Mutating a minibinder against SmrA

A histidine, next to a tyrosine on one helix, marks the site on our target, the DNA endonuclease SmrA from Shewanella.

Target sequence: MVGVKPLTGSEQVRPAHNSEISASQLARNKAAQLADVLLLLTTDINLINAVEPEEVISVCRDGVQAPVFKQLSAGKYEFLSELDLHALKIRQAREALYHYIEDRYEKGERCVLIIHGKGFKSKPINALIKSFVVNWLTHLDKVLAFHSAKREHGGTGALYVMLSKSENKRTESREQNHKGSGFR

Starting binder, 64 residues: MTEAEKALEELLEARKYMKKIRVRPYDENGNIVGESNFSSDRTFSMLAYYFVRFLDALEEEAKQ

Predicted structure:
Amino acid sequence: MVGVKPLTGSEQVRPAHNSEISASQLARNKAAQLADVLLLLTTDINLINAVEPEEVISVCRDGVQAPVFKQLSAGKYEFLSELDLHALKIRQAREALYHYIEDRYEKGERCVLIIHGKGFKSKPINALIKSFVVNWLTHLDKVLAFHSAKREHGGTGALYVMLSKSENKRTESREQNHKGSGFR
Amino acid sequence: MTEAEKALEELLEARKYMKKIRVRPYDENGNIVGESNFSSDRTFSMLAYYFVRFLDALEEEAKQ
Repeated sequence: MVGVKPLTGSEQVRPAHNSEISASQLARNKAAQLADVLLLLTTDINLINAVEPEEVISVCRDGVQAPVFKQLSAGKYEFLSELDLHALKIRQAREALYHYIEDRYEKGERCVLIIHGKGFKSKPINALIKSFVVNWLTHLDKVLAFHSAKREHGGTGALYVMLSKSENKRTESREQNHKGSGFR
Repeated sequence: MTEAEKALEELLEARKYMKKIRVRPYDENGNIVGESNFSSDRTFSMLAYYFVRFLDALEEEAKQ
């Protein structure tokens, strides 16, 4: 009858045969998830649009209202943390950026500061890390908008980044509002 | 150097660089008040990636 599973699904029956080592399977699942994300975040310079060291970056996803983006660009949103990428190799910066954005999103932060440097002397192109960071941020679905920082926060060597609201925080807030003593 | 040895060096370097990543929290006046690292779950996810690459390289080396 119709209960036959798809042939391609048979690999999922790859057993918890290593059941004694379920930690090994968890690690493989996490590694595969991360690998998929890192494929979206290219380190191939030929696949990105290079930017200039002093270029002002201004990117906003659909659905972000203009007054909100103006506040972000003017440095009016508080940010509770910053990440400094300038001392990292590109592959390290990629991983650090992804993990930082995920971590801050989970903590409910709405605005963060990313310091990437201007890269006047970077090779093979100027603004190497900056160019990659701009590209990577457009591929991270939790990033709603970003804009070059004000001079006191790094200028064109840094970005204000706006994050979507965490689902964990939304759920906790609704439960508290509903009852005040909520589920535990 | 073998592929497994290269993968091991990458794993060890990842561990070192993860300790260098600093989130600098700010207070209400805009002053940096400390540094923090990623959560344990984030650290596990990053480390798992390198562990899997190392284990795969060992498996391939064993087939030679």

That histidine is the target's His99. The binder meets the site with two helices and the long loop between them. The structures are computed, as is every verdict on whether a mutation strengthens, weakens or maintains binding; nothing is measured. Each mutant is compared with the parent sequence, the best design up to that point.

1. Problem: Binder Ser39, in the loop, grazes target Asp103 and Lys107. What does S39V do? Solution: Computed binding goes down, and the mutant cannot be placed reliably. A branched, nonpolar side chain probably suits these charged neighbours less well than a small hydroxyl.

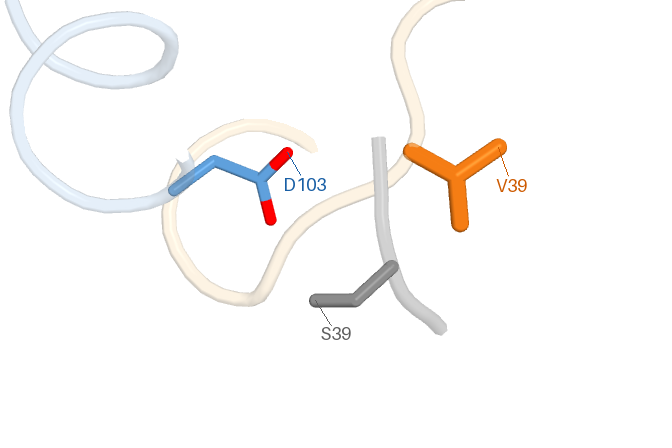
S39V near target Asp103, overlaid on the parent's pose, with the old side chain gray, the new one orange and target residues blue. Dashes in these pictures mark polar contacts in a single prediction; the description keeps to bonds found in a majority of the models.

2. Problem: Binder Ile32 brushes target Glu82, binder Phe38 packs against target His99 and Tyr100, and binder Phe44 against target Leu26, Ala27 and Lys30. How do I32T, F38D and F44Y fare together? Solution: Down goes computed binding, with no dependable pose. Trading the ring at 38 for a charge near target Asp103 is a plausible cause, though no mutation is isolated.

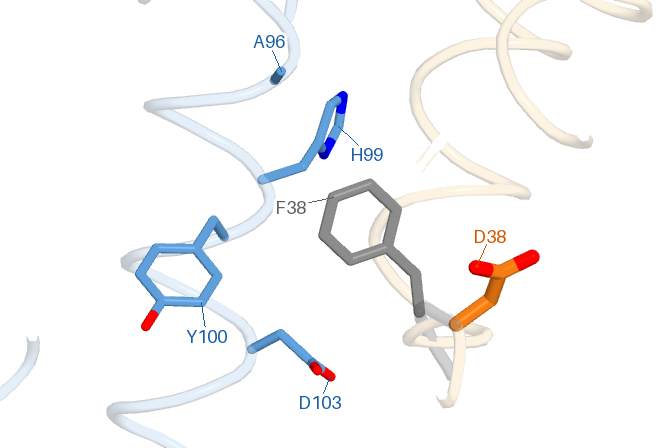
F38D overlaid on the parent's pose, with target Ala96, His99, Tyr100 and Asp103.

3. Problem: Binder Val23 rests on target Tyr100, and binder Asp56 forms a salt bridge with target Arg28. What follows from V23N with D56S? Solution: Computed binding drops, and the placement is uncertain. One mutation makes a hydrophobic contact polar and the other removes a paired charge; either could be responsible.

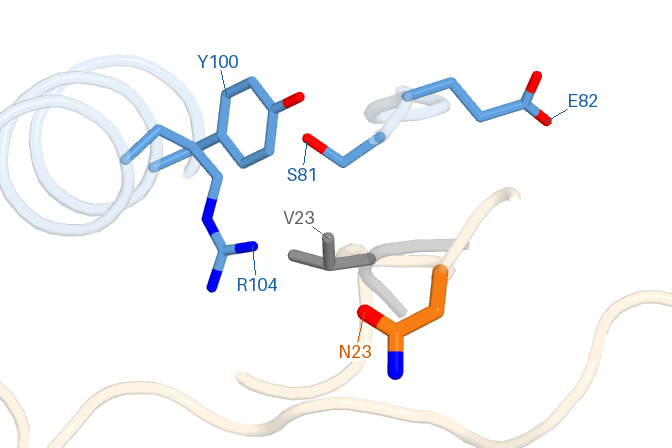
V23N overlaid on the parent's pose, near target Glu82, Tyr100 and Arg104.

4. Problem: Take binder Val23 again, against target Tyr100. What about V23I? Solution: Computed binding goes up sharply. Isoleucine keeps the contact, and binder Arg42 gains a salt bridge to target Asp103. The extra carbon probably fills the space beside the ring better. This mutant becomes the parent sequence.

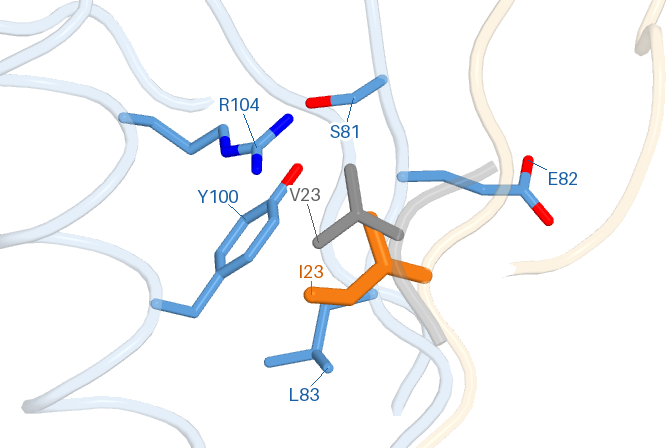
V23I with target Glu82, Leu83, Tyr100 and Arg104.

5. Problem: In the binder's second helix, Arg42 pairs with target Asp103 and Glu106, Met46 lies against target His99, and Ala48 skims target Ala27 and Ala31. What do R42A, M46I and A48S do? Solution: Computed binding goes up. Binder Ala42 and Ile46 both pack on target His99, Ser48 meets target Ala27, and binder Ser39 hydrogen-bonds to target Asp103. A closer fit may outweigh the lost salt bridges, but the credit is shared. All three mutations are carried forward.

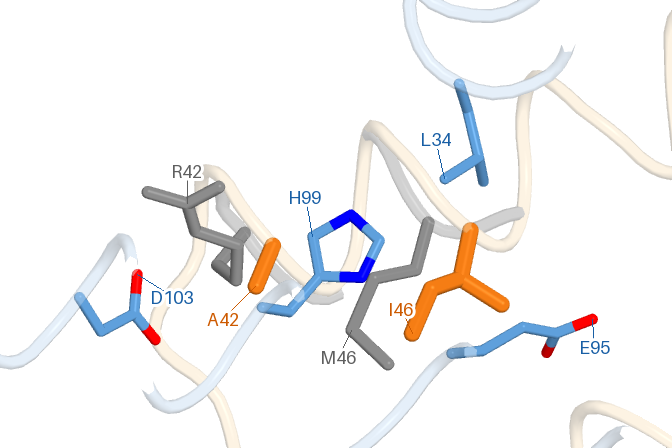
R42A and M46I, with the old binder overlaid on the new pose, near target Leu34, Glu95, His99 and Asp103.

6. Problem: Binder Ala42 touches target His99, and binder Ser48 touches target Ala27. What happens with A42R and S48A, leaving Ile46 in place? Solution: Computed binding falls steeply. Arginine reaches target His99, Glu102 and Glu106, but binder Ser45 loses its packing and hydrogen bond with that histidine, and binder Ser39 its bond to target Asp103. The long side chain may disturb the helix's seating. Ala42, Ser48 or both evidently matter.

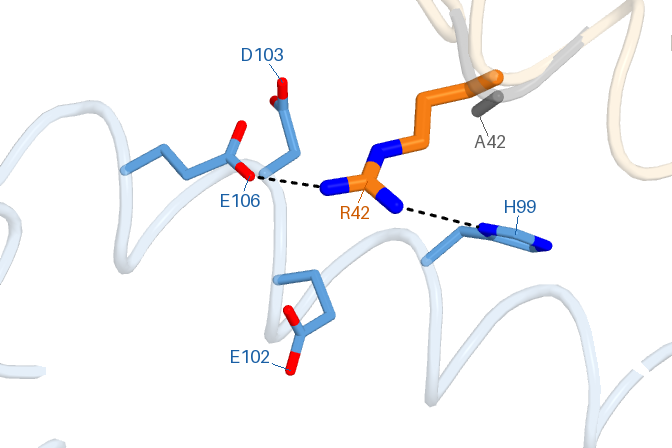
A42R with target His99, Glu102, Asp103 and Glu106.

7. Problem: Binder Arg22, in the loop, makes a backbone-to-backbone hydrogen bond with target Asp84. How does R22V fare? Solution: Computed binding goes down. The backbone bond survives, and binder Arg24 even gains a salt bridge to target Asp84, so the contacts do not explain the loss. Perhaps this acidic strand prefers a positive neighbour.

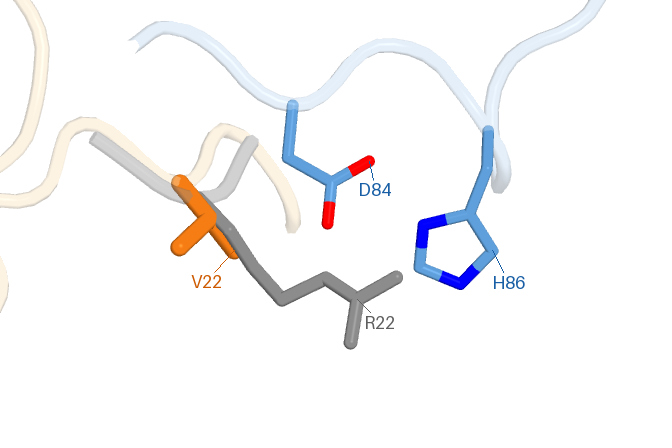
R22V beside target Asp84 and His86.

8. Problem: Binder Pro25 lightly touches target Leu80 and Ser81, while binder Ala42 and Ser48 meet target His99 and Ala27 respectively. What comes of P25F, A42G and S48A? Solution: There is a large fall in computed binding, and no trustworthy pose. Glycine gives up a packing methyl and can loosen a helix, and S48A recurs from mutant 6, but the causes cannot be separated.

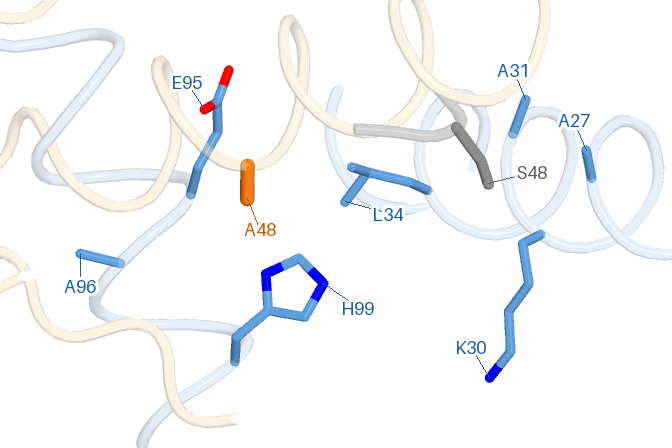
S48A overlaid on the parent's pose, with target residues including Ala27, Lys30, Ala31 and Leu34.

9. Problem: Binder Tyr17, in the first helix, packs on target Gln92 and Glu95 and hydrogen-bonds to the latter; binder Glu61 has no lasting target contact. What of Y17W with E61P? Solution: Computed binding holds about level, so the parent sequence stays. Tryptophan lacks the hydrogen bond but keeps the packing and adds target Ala96, suggesting that another large ring can serve. Pro61 stays clear of the target.

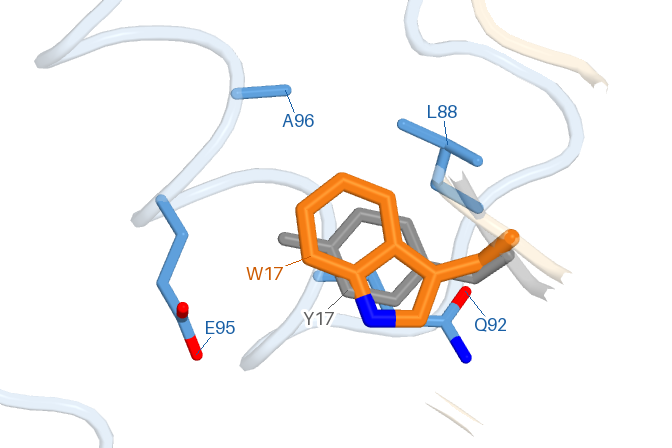
Y17W with target Leu88, Gln92, Glu95 and Ala96.

10. Problem: Binder Ile21 leans on target Leu88, and binder Arg22 has its backbone bond to target Asp84. What do I21L and R22K bring? Solution: Computed binding goes up. Leucine reaches both target Leu83 and Leu88, while lysine only grazes the strand, without the backbone bond. Binder Glu10 and Glu13 gain salt bridges to target Arg91 and Lys89 respectively, and binder Phe38 reaches target Leu83, though binder Ser39 loses its hydrogen bond. Better hydrophobic packing may be the reason, but neither mutation is tested alone. Both join the parent sequence.

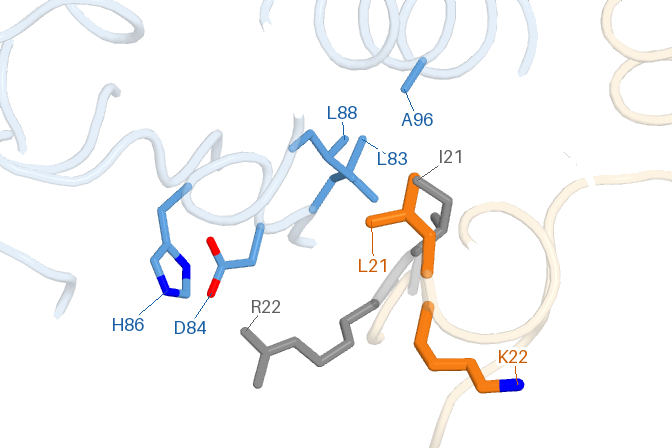
I21L and R22K with target Leu83, Asp84, His86 and Leu88.

11. Problem: Binder Glu28, in the loop, just reaches target Glu78. What does the charge reversal E28K do? Solution: Computed binding is essentially unchanged, and the mutation is not kept. Lysine makes the same glancing contact, probably too exposed to water for its charge to count.

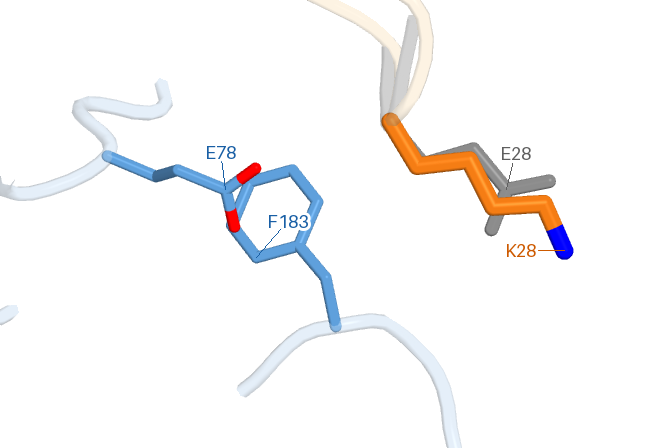
E28K with target Glu78 and Phe183.

12. Problem: Binder Lys22 brushes target Glu82 and Leu83, and binder Pro25 brushes target Leu80 and Ser81. How do K22V and P25F fare? Solution: Computed binding goes far down, and the mutant finds no convincing placement. Valine at 22 already cost something in mutant 7, making it a suspect, though the phenylalanine may contribute.

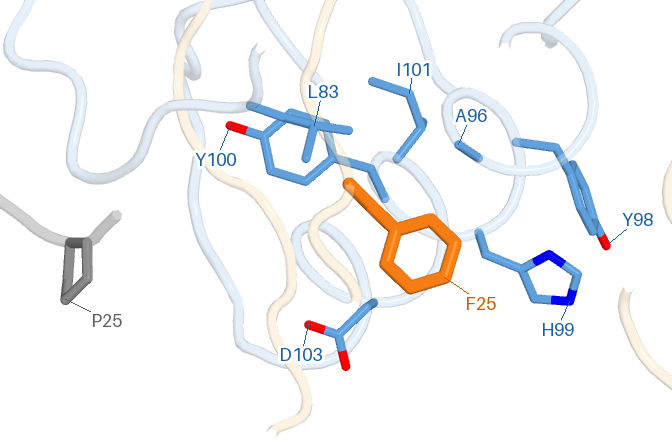
P25F overlaid on the parent's pose, with target residues including Leu83, His99 and Tyr100.

13. Problem: Binder Tyr17 contacts target Leu88, Gln92 and Glu95; binder Phe44 covers target Leu26, Ala27 and Lys30; binder Ser48 meets target Ala27. What follows from Y17L, F44Y and S48L? Solution: Computed binding declines. Leu17 no longer reaches target Glu95, and Tyr44 has no steady contact, although Leu48 adds target Lys30. Lost aromatic packing is a likely cause, whether Tyr44 is displaced by its own hydroxyl or by the bulkier Leu48 one turn away.

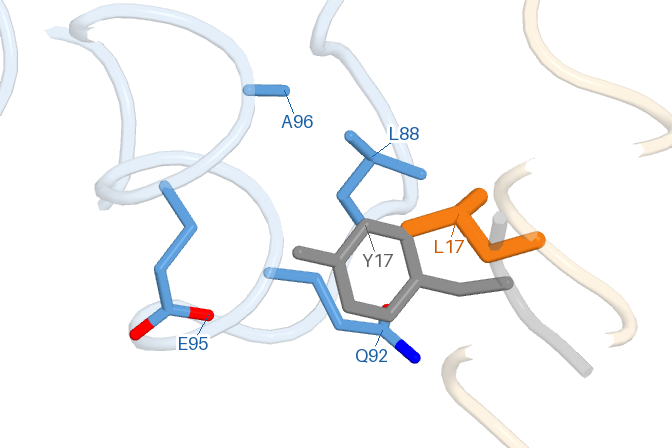
Y17L with target Leu88, Gln92, Glu95 and Ala96.

14. Problem: Binder Lys20 has no regular target contact, binder Pro25 skims target Leu80 and Ser81, and binder Glu28 skims target Glu78. What about K20R, P25F and E28K? Solution: Computed binding stays about where it was, and so does the parent sequence. Phe25 packs on target Ser81 and Arg104, while binder Tyr26 loses target Ser81 and binder Glu13 its salt bridge. Gains and losses may cancel. The ring can be accommodated here, which points toward the other mutations in mutants 8 and 12.

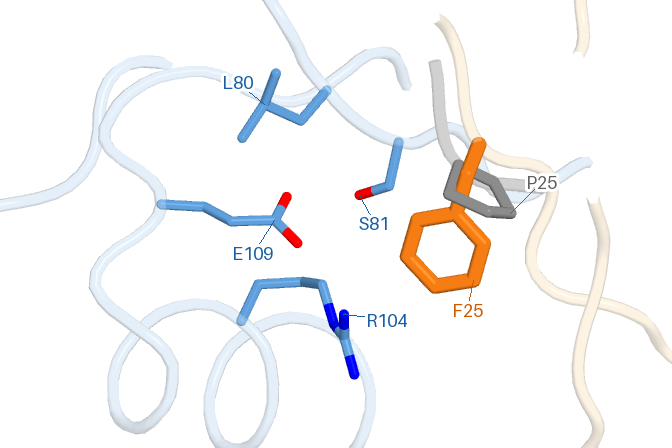
P25F with target Leu80, Ser81, Arg104 and Glu109.

15. Problem: With binder Lys20 off the target and binder Glu28 at the edge of target Glu78, what do K20R and E28K do alone? Solution: Computed binding hardly moves, and neither is kept. Arg20 makes no steady contact and Lys28 only a faint one. Comparison with mutant 14 suggests that P25F is itself roughly neutral.

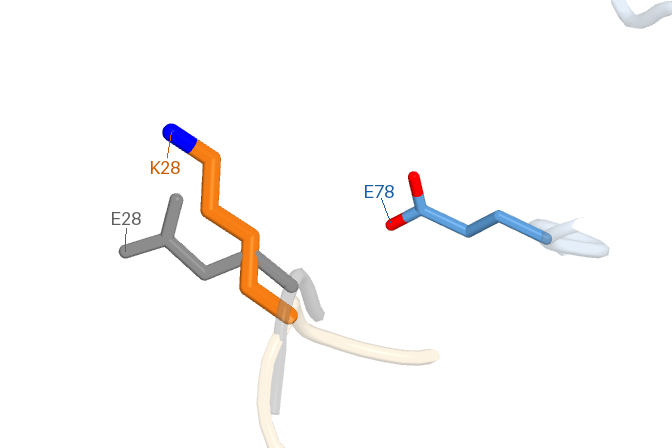
E28K beside target Glu78.

16. Problem: Binder Leu55, in the second helix, has no persistent target contact. What does L55V do? Solution: There is no real change in computed binding, and the parent sequence stands. Valine only brushes target Arg28, so the position seems peripheral.

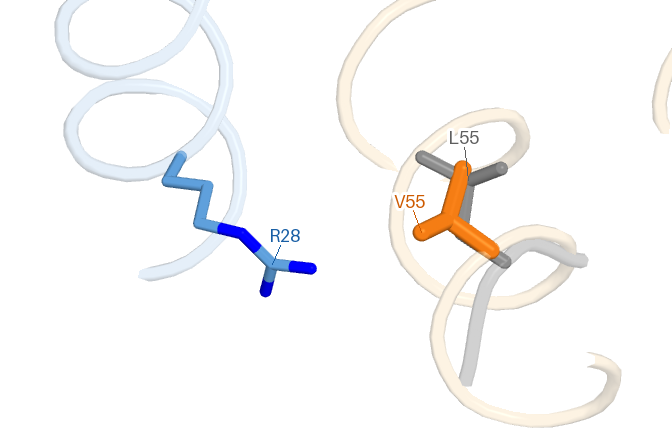
L55V near target Arg28.

17. Problem: Binder Asp27, in the loop, grazes target Glu78. What is the effect of D27E? Solution: Computed binding goes down sharply. Glutamate makes no lasting contact, and neighbouring binder Tyr26 loses its packing on target Ser81 and Glu82 and its hydrogen bond to the latter. New bonds from binder Ser39 to target Asp103 do not compensate. Aspartate often braces a turn, so the longer side chain may reshape the loop that presents Tyr26.

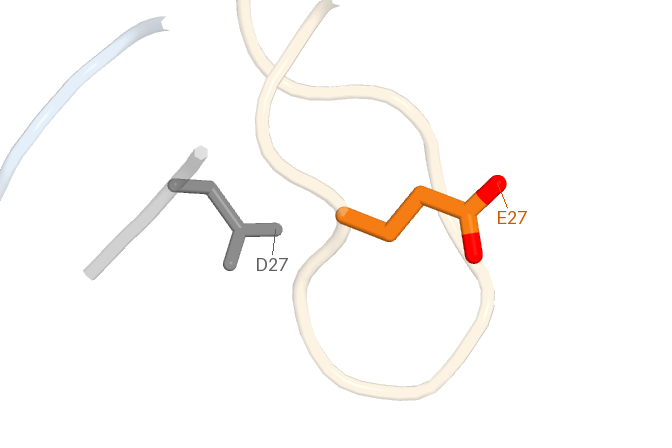
D27E, with the old binder overlaid on the new pose and no target residue close enough to be drawn.

The best design is mutant 10, which carries I21L, R22K, V23I, R42A, M46I and A48S. Its computed binding is far above that of the start, and its interface is predicted with confidence.

Final sequence: MTEAEKALEELLEARKYMKKLKIRPYDENGNIVGESNFSSDATFSILSYYFVRFLDALEEEAKQ

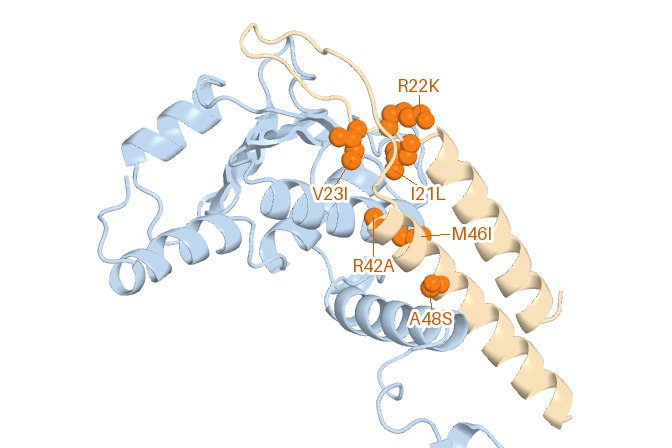
The whole final complex, with the target pale blue, the binder pale orange and side chains that differ from the start as orange spheres.

What does this target want? The predictions favor hydrophobic side chains in the binder's loop: isoleucine at 23 against target Tyr100 and Arg104, the clearest single gain, leucine at 21 against target Leu83 and Leu88, and phenylalanine at 38 beside target His99 and Tyr100. Binder Arg24 and Tyr26 make backbone bonds to target Glu82 and Leu80, with Asp27 apparently supporting them.

Around target His99, the predictions favor a compact set of binder Ala42, Ser45 and Ile46. Binder Phe44, Ser48, Tyr49 and Val52 cover the target helix from Leu26 to Leu38, and a large ring at binder position 17 covers target Gln92 and Glu95. Binder Glu10, Glu13 and Asp41 pair with target Arg91, Lys89 and Lys30 respectively.

The predictions argue against binder valine at 22 or 39 and glutamate at 27. Less certainly, since they come only in combinations, they disfavor polar residues at 23 or 38, arginine or glycine at 42, tyrosine at 44 and alanine at 48. The substitutions tried at 20, 28 and 55 make little difference.